# Designing a minibinder for a Levybacteria four-helix bundle

The target is a four-helix bundle protein from Candidatus Levybacteria, or possibly one domain of it.

Target sequence: MFRFRKFPVFQDSKRLHKEVIILTGNFPNKYYYLADQVRRSSLSVVLNIAEGSSKQSDKDFNRFIATALGSVDETITCIEIAKDLKLITEAKFSNFEKEYESVSKQLGGLSKYLKNRL

Starting binder sequence: NVIEFLEALEELIDGDKDDFGKIYYMIAGSFEGAETKRERIMALFEGIPKKDKEILEKYAEELYDLMEKIVKDNDEEAKKKLKELIEKVLKELQ

Predicted starting complex, target first:
């Protein structure tokens, strides 16, 4: 059994999801669809890391990591759209972009490791 | 959180070798780009207090090198050195 809960990528993704909730809390009603989308995609990152870590095979684990990576891209894209719509500052977008790219790099490293063991 | 990460890493040195390897390759993946070993470690801990960041930066390259030796060379001396280094860093963070 492996204790992925203590790994930085899992803790970072959980913290970032909370920060997305805060970021989107003051969106005008007409942008609730965007707030909802980014909240779901940022949660998907967390859940796919957790679910993949419970799998018995590296192949199955890697499939969940690939899904988490896609959800990182979706999350960054939603936050960029929020910036383009002036819902958030460029500084806030840049910070989220940096943090989620760290998550993406860590997941990419893990994916490479799992693939090399197949 | 730096303290939780270091405590977990110390526990894994003699524990599940597969989990230790996963952590190392997550850090190595952070390197995708022309980043230094220090930058790879520091990239994991955005938003930590400046004091803690300065302490971690001081030891980051040595932490990375010891982890690499453990994973790539199965180096038993590196395991001992890494445990000693982690305890030193934890003491300075507290």
């Amino acid at each position: 059994m492996f204790r992925f809960r203590k790994f930085p990528v899992f803790q970072d993704s959980k913290r970032l999801h909370k920060e997305v909730i805060i970021l989107t809390g003051n969106f005008p009603n007409k942008y609730y669809y965007l707030a909802d989308q980014v909240r779901r995609s940022s949660l998907s990152v967390v859940l796919n890391i957790a679910e993949g870590s419970s799998k018995q095979s590296d192949k199955d684990f890697n499939r969940f990591i690939a899904t988490a990576l896609g959800s990182v891209d979706e999350t960054i894209t939603c936050i960029e759209i929020a910036k383009d719509l002036k819902l958030i500052t460029e500084a806030k977008f840049s910070n989220f972009e940096k943090e989620y790219e760290s998550v993406s790099k860590q997941l990419g490293g893990l994916s490479k490791y799992l693939k090399n063991r197949l | 959180n730096v303290i939780e990460f270091l405590e977990a890493l110390e526990e894994l040195i003699d524990g599940d070798k597969d989990d230790f390897g996963k952590i190392y390759y997550m850090i190595a993946g952070s390197f995708e780009g022309a980043e230094t070993k220090r930058e790879r470690i520091m990239a994991l801990f955005e938003g930590i207090p400046k004091k803690d960041k300065e302490i971690l930066e001081k030891y980051a390259e040595e932490l990375y090198d010891l982890m690499e030796k453990i994973v790539k060379d199965n180096d038993e001396e590196a395991k001992k050195k890494l445990k000693e280094l982690i305890e030193k860093v934890l003491k300075e963070l507290q």

All structures and binding effects described here are predictions; none is measured.

## 1. Position 26

The first candidate has lysine in place of Met26, in helix 2 of a starting binder that has no reliably modelled pose. With this swap, predicted affinity falls. The pose remains uncertain, so no contact can explain the loss, and the starting sequence remains the working design.

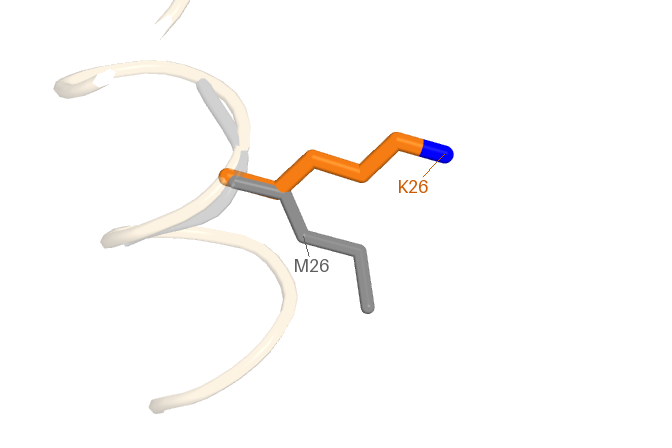
Lysine in place of Met26, with the old binder overlaid on the new pose; close-ups show old side chains gray, new ones orange and target residues blue, though none is near enough here. Dashes in these pictures mark polar contacts in a single prediction; only those that persist from model to model count as bonds in the text.

## 2. Position 22

Methionine goes in place of Lys22, also in helix 2 and without assignable contacts. The swap raises predicted affinity, giving a new working design.

A confident pose emerges, with Met22 against the target's Arg3, Phe61, Leu110 and Tyr113. A flexible, nonpolar side chain probably suits this largely hydrophobic patch, where lysine would bury a positive charge near an arginine.

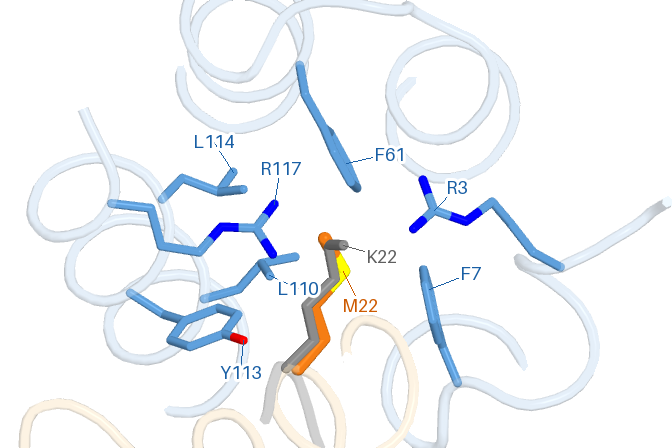
Methionine in place of Lys22, among target residues including Arg3, Phe61, Leu110 and Tyr113.

## 3. Positions 22 and 52

Lysine goes in place of both Met22, which occupies that patch, and Asp52, a helix 4 residue with no lasting target contact. Predicted binding weakens, and the candidate is dropped.

The pose becomes uncertain again. Given the previous candidate, losing Met22 is the likely cause, although Lys52 may contribute.

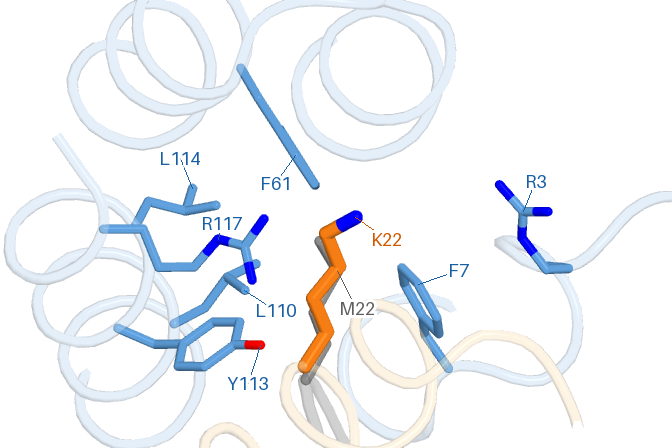
Lysine in place of Met22, near the target's Arg3, Phe61, Leu110 and Tyr113.

## 4. Positions 25 and 52

This candidate has histidine in place of Tyr25, which rests on the target's Tyr113 from helix 2, and glutamate in place of the noncontacting Asp52. With these swaps, predicted affinity rises, and both enter the working design.

His25 still rests on Tyr113, and Glu52 makes no steady contact. The contacts do not explain the gain.

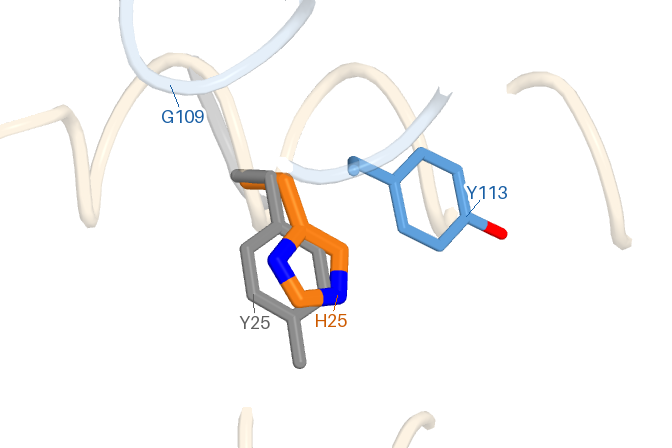
Histidine in place of Tyr25, beside the target's Gly109 and Tyr113.

## 5. Positions 25 and 35

Phenylalanine goes in place of both His25, against the target's Tyr113, and Glu35, a loop residue salt-bridged to the target's Lys105. The pair lowers predicted affinity and is discarded.

Phe25 keeps the ring contact, but Phe35 only grazes Lys105. The lost charge pairing is a plausible cause, though neither swap is tested alone.

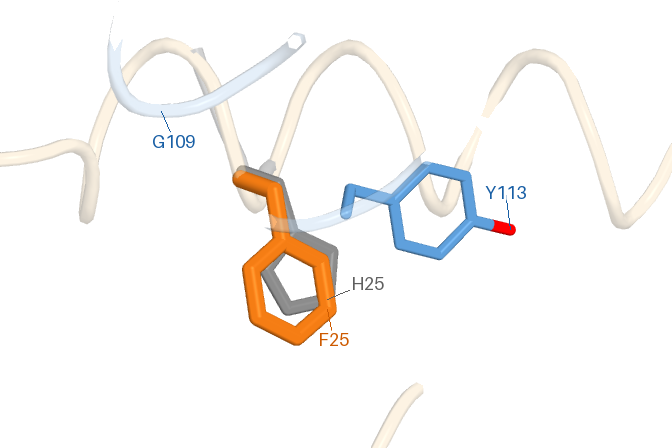
Phenylalanine in place of His25, beside the target's Gly109 and Tyr113.

## 6. Positions 21 and 31

Alanine goes in place of Gly21, which brushes the target's Tyr113 from helix 2, and isoleucine in place of Phe31, a loop residue lying against the target's Lys105. Predicted binding strengthens, and both swaps are kept.

Ala21 packs against Tyr113, while Ile31 hardly reaches Lys105. Alanine's added methyl group and greater helix preference may outweigh the reduced loop contact.

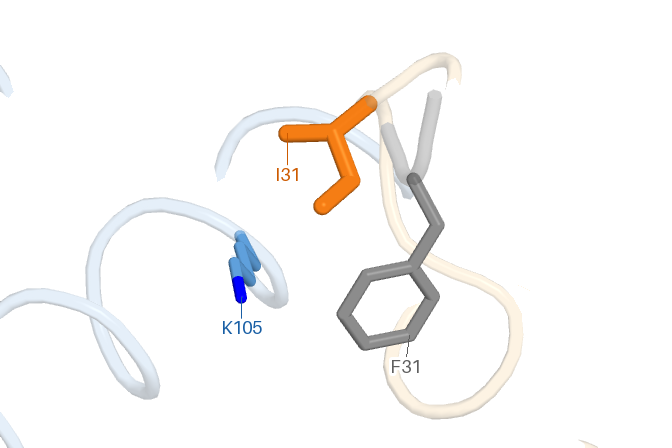
Isoleucine in place of Phe31, near the target's Lys105.

## 7. Positions 31 and 46

Tyrosine goes in place of Ile31, which skims the target's Lys105, and phenylalanine in place of Glu46, a loop residue that touches the target's Lys98 and Glu99 and forms a salt bridge with the former. With these swaps, predicted affinity rises, and the working design takes both.

Tyr31 restores packing on Lys105, and Phe46 spans Lys98, Glu99 and Ser102. The binder's Ser30 gains a hydrogen bond to the Lys105 backbone, and its Glu11 meets the target's Lys6. Rings can lie along a lysine's hydrocarbon stem, which may help repay the lost salt bridge.

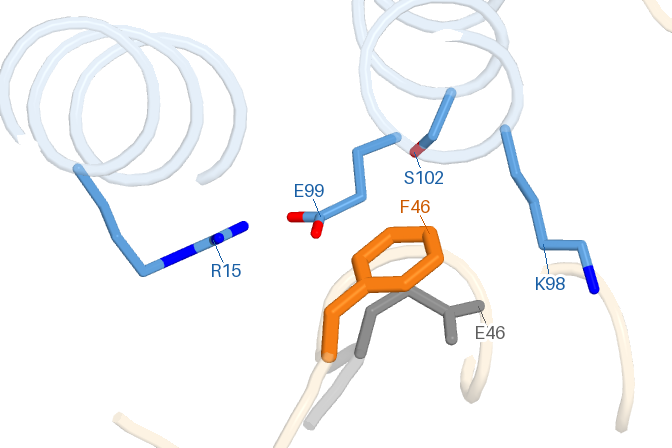
Phenylalanine in place of Glu46, near the target's Arg15, Lys98, Glu99 and Ser102.

## 8. Positions 31 and 33

Glycine goes in place of Tyr31, against the target's Lys105, and aspartate in place of Gly33, a loop residue without steady contact. The pair leaves predicted affinity about unchanged, and the working design stands.

Gly31 lets go of Lys105, while Asp33 forms a salt bridge with it. The binder's Ser30 trades its contacts with the target's Lys105 and Gly108 for a backbone hydrogen bond to Lys112. Gains and losses appear to cancel.

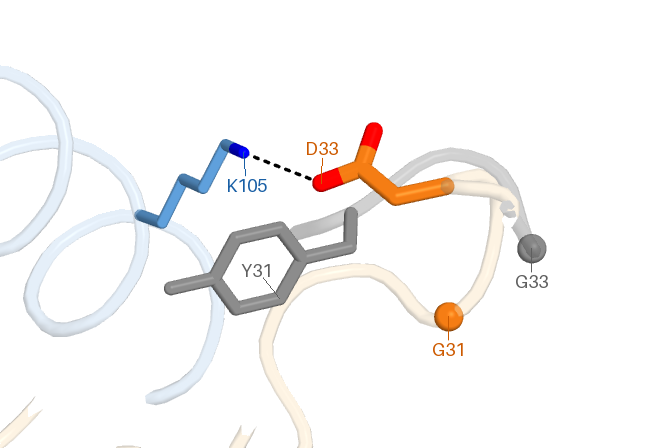
Glycine in place of Tyr31 and aspartate in place of Gly33, near the target's Lys105, with the old binder overlaid on the new pose.

## 9. Positions 8 and 23

Leucine goes in place of both Ala8, which touches the target's Lys6 from helix 1, and Ile23, which touches its Lys6, Phe7 and Pro8 from helix 2. Predicted binding strengthens, and this becomes the working design.

Leu8 reaches Lys6 and Phe7, Leu23 touches only Phe7, and the binder's Leu12 shifts from Lys6 to Phe7. Binder residues Asp18 and Met22 gain a hydrogen bond to Tyr113 and packing on Phe4, respectively, while Glu11 and Asp19 lose some packing. Enclosing the target's Phe7 with leucines plausibly helps.

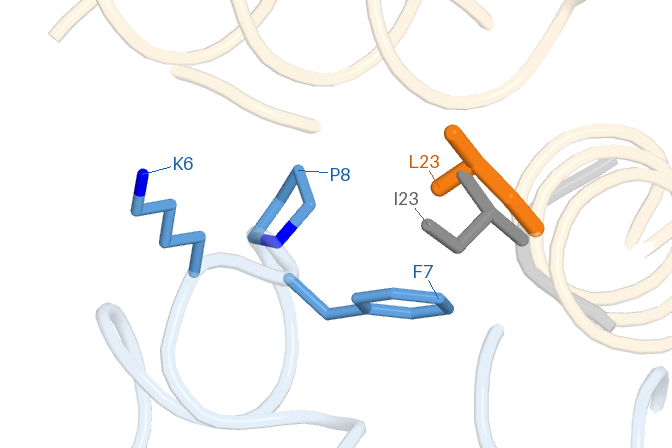
Leucine in place of Ile23, beside the target's Lys6, Phe7 and Pro8.

## 10. Positions 30 and 46

Methionine goes in place of Ser30, a loop residue that hydrogen-bonds to the target's Lys105 backbone and packs on Gly108. Histidine goes in place of Phe46, which covers the target's Lys98, Glu99 and Ser102. With these swaps, predicted affinity falls, and neither is kept.

Met30 lies against Ser102 and Gln106 without serine's hydrogen bonds, and His46 misses Ser102. The binder also loses Tyr31's contact with Lys105 and Ala43's backbone hydrogen bond to Ser102. Either swap could be responsible.

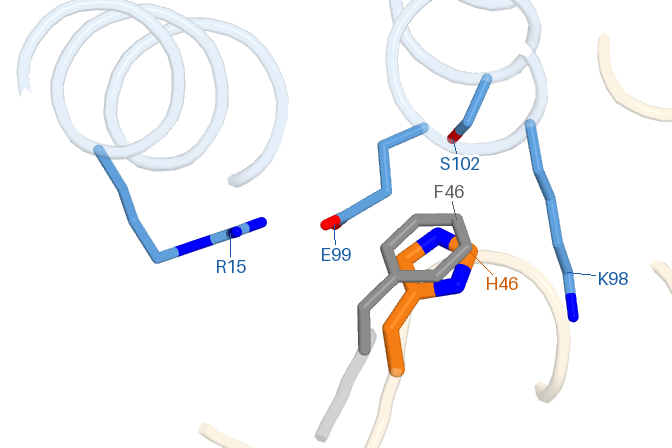
Histidine in place of Phe46, near the target's Arg15, Lys98, Glu99 and Ser102.

## 11. Position 30

Methionine in place of Ser30, the partner of the target's Lys105 and Gly108, is now tested alone. It lowers predicted affinity and is set aside.

Met30 again moves to Ser102 and Gln106. The binder's Tyr31 and Ala43 lose the same contacts, and its Leu44 leaves the target's Pro8. Serine's small size and hydroxyl group probably hold the loop close to the target's backbone in a way methionine cannot.

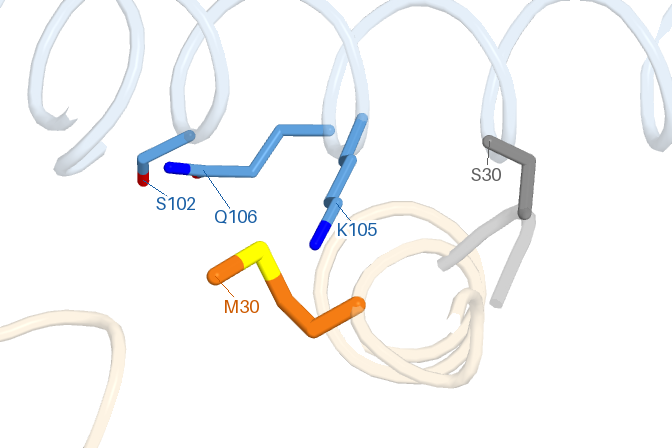
Methionine in place of Ser30, near the target's Ser102, Lys105 and Gln106, with the old binder overlaid on the new pose.

## 12. Positions 27 and 46

Valine goes in place of Ile27, a noncontacting helix 2 residue, and histidine in place of Phe46, against the target's Lys98, Glu99 and Ser102. Predicted binding stays much as it is, as does the working design.

Val27 makes no steady contact, His46 retains Lys98 and Glu99, and the binder's Leu44 loses the target's Pro8. Histidine seems tolerable here, suggesting that Met30 causes most of the decline in candidate 10.

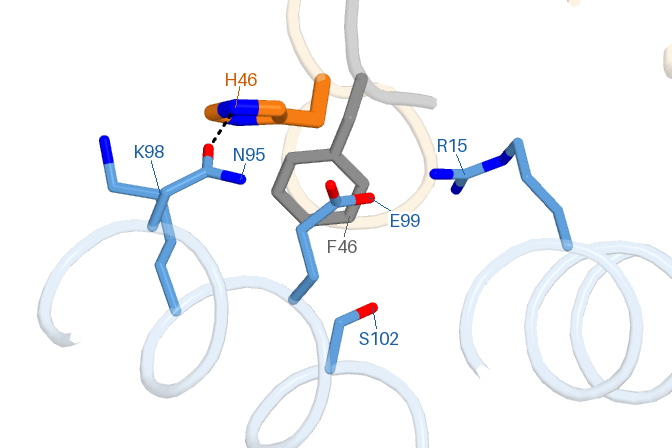
Histidine in place of Phe46, near target residues including Lys98, Glu99 and Ser102.

## 13. Positions 42 and 65

Valine goes in place of Met42 in helix 3, and glutamate in place of Asp65 in helix 4; neither original holds a target contact. With these swaps, predicted affinity falls, and the candidate is dropped.

Neither new residue engages the target, yet the binder's Ser30 loses one hydrogen bond to Lys105 and its packing on Gly108, and Tyr31 leaves Lys105. The effect looks indirect, perhaps because valine is less suited to a helix.

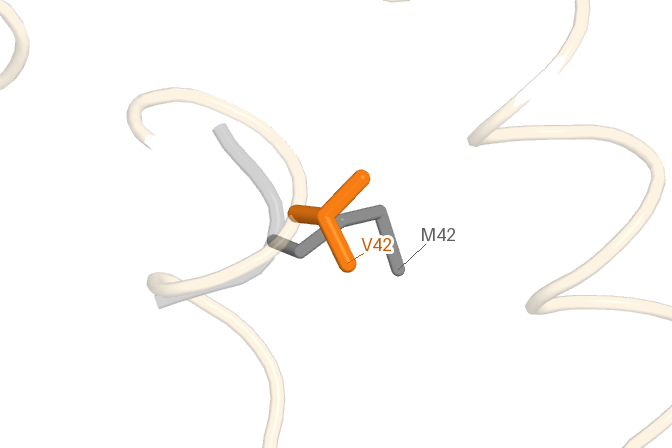
Valine in place of Met42, with no target residue near enough to draw.

## 14. Positions 12 and 43

Methionine goes in place of Leu12, which meets the target's Phe7 from helix 1, and serine in place of Ala43, whose helix 3 backbone hydrogen-bonds to the target's Ser102. The pair lowers predicted affinity and is not adopted.

Both interactions survive, so the contacts leave the decline unexplained.

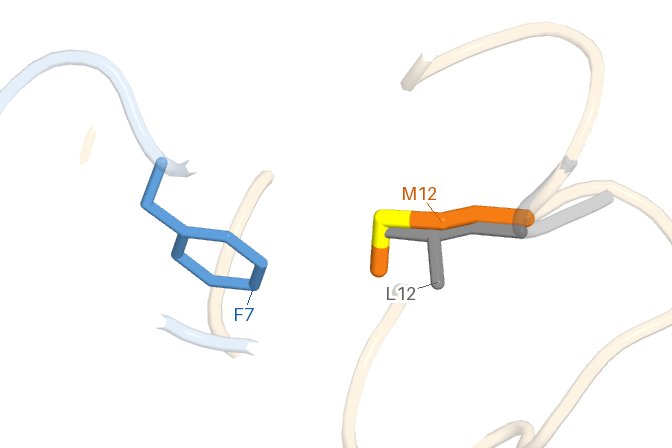
Methionine in place of Leu12, beside the target's Phe7.

## 15. Positions 18 and 44

Tryptophan goes in place of Asp18, which forms salt bridges from helix 2 to the target's Arg3 and Arg117 and a hydrogen bond to Tyr113. Lysine goes in place of Leu44, which packs from helix 3 on the target's Pro8 and Gln106. Predicted binding weakens sharply, and both swaps are discarded.

Trp18 lies against Tyr113, Leu114 and Arg117, while Lys44 keeps only Gln106. The binder's Phe5 also leaves Pro8, although its Asp16 pairs with Arg3. The added bulk apparently cannot replace the lost polar network and the cover over Pro8.

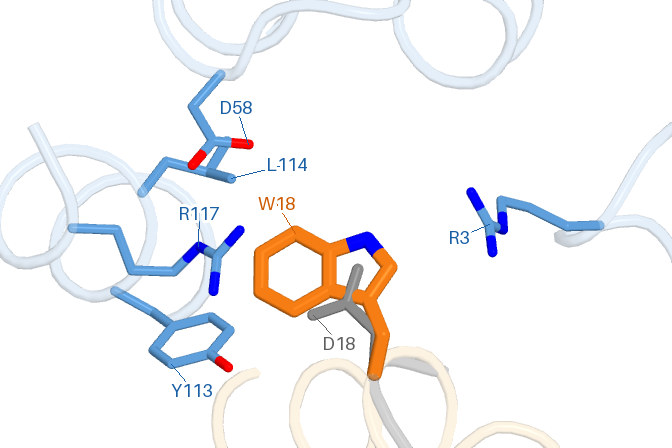
Tryptophan in place of Asp18, near target residues including Arg3, Tyr113, Leu114 and Arg117.

## 16. Positions 8 and 46

Phenylalanine goes in place of Leu8, against the target's Lys6 and Phe7, and methionine in place of Phe46, against its Lys98, Glu99 and Ser102. With these swaps, predicted affinity falls, and the working design stands.

Phe8 keeps both partners, but the binder's Leu12 loses Phe7 as its Leu23 gains Pro8. Met46 misses Ser102, but so does the tolerated histidine. Crowding around Phe7, or the absence of a ring at position 46, may be the cause.

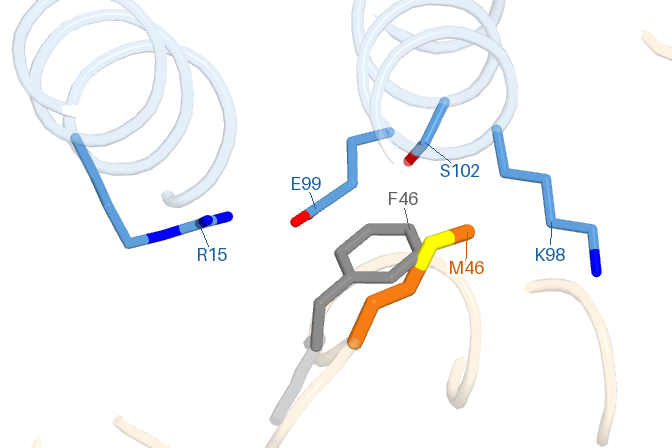
Methionine in place of Phe46, near the target's Arg15, Lys98, Glu99 and Ser102.

## 17. Positions 19 and 44

Proline goes in place of Asp19, salt-bridged from helix 2 to the target's Arg3, and phenylalanine in place of Leu44, against its Pro8 and Gln106. The pair lowers predicted affinity steeply and is dropped.

Pro19 only brushes Arg3 and Phe7, and Phe44 keeps just Gln106. The binder's Asp18 loses its bridge to Arg3, and its Phe5 leaves Pro8. As in candidate 15, charge pairing and Pro8 packing suffer together, so their costs cannot be separated; proline may also distort the helix.

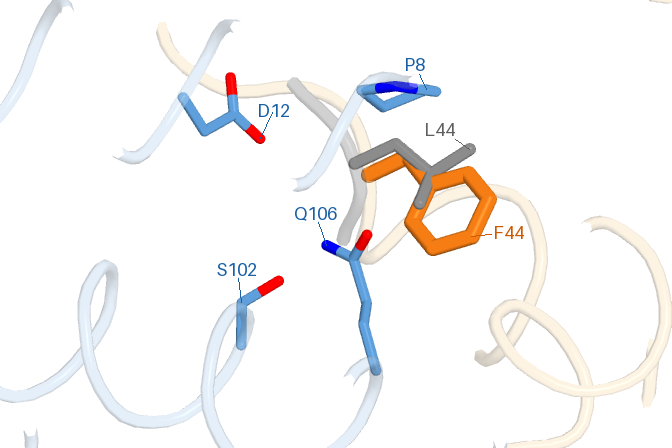
Phenylalanine in place of Leu44, near the target's Pro8, Asp12, Ser102 and Gln106.

## What the target wants from a binder

The best design is candidate 9, which has a confidently modelled interface and far better predicted binding than the start. It carries forward Leu8, Ala21, Met22, Leu23, His25, Tyr31, Phe46 and Glu52.

Final binder sequence: NVIEFLELLEELIDGDKDDFAMLYHMIAGSYEGAETKRERIMALFFGIPKKEKEILEKYAEELYDLMEKIVKDNDEEAKKKLKELIEKVLKELQ

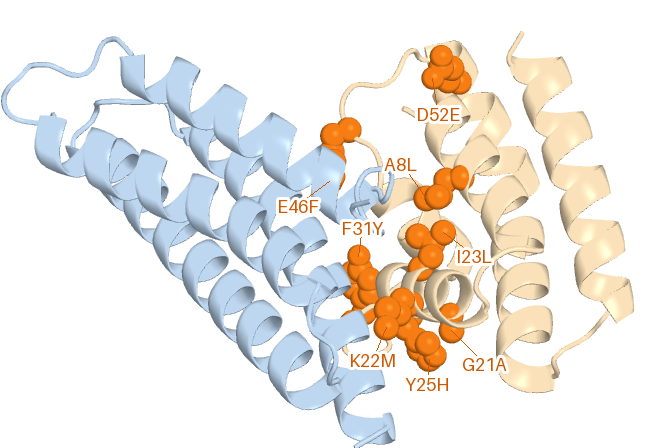
The final complex, with the target pale blue, the binder pale orange and side chains that differ from the start as orange spheres.

The predictions favor a nonpolar center on the binder's helix 2. Met22, the only improvement isolated by a single swap, contacts the target's Arg3, Phe4, Phe61, Leu110 and Tyr113, while Met26 covers its Phe4, Phe7, Val9, Gln106 and Leu110. Around these, binder leucines 8, 12 and 23 enclose the target's Phe7, Phe5 and Leu44 cover its Pro8, and Ala21 and His25 rest on its Tyr113.

At the edges, the predictions favor acidic side chains at binder positions 18 and 19, facing the target's Arg3 and, for Asp18, Arg117. They also favor a small hydrogen-bonding serine at 30 against the target's Lys105 backbone, with Ala43's backbone bonded to its Ser102. Rings at binder positions 31 and 46 suit the target's lysines, though alternatives fare about as well.

The predictions disfavor lysine at binder positions 22 and 26 and methionine at 30. The largest predicted losses come from removing an arginine-facing aspartate together with Leu44, and even swaps away from the interface can loosen its contacts.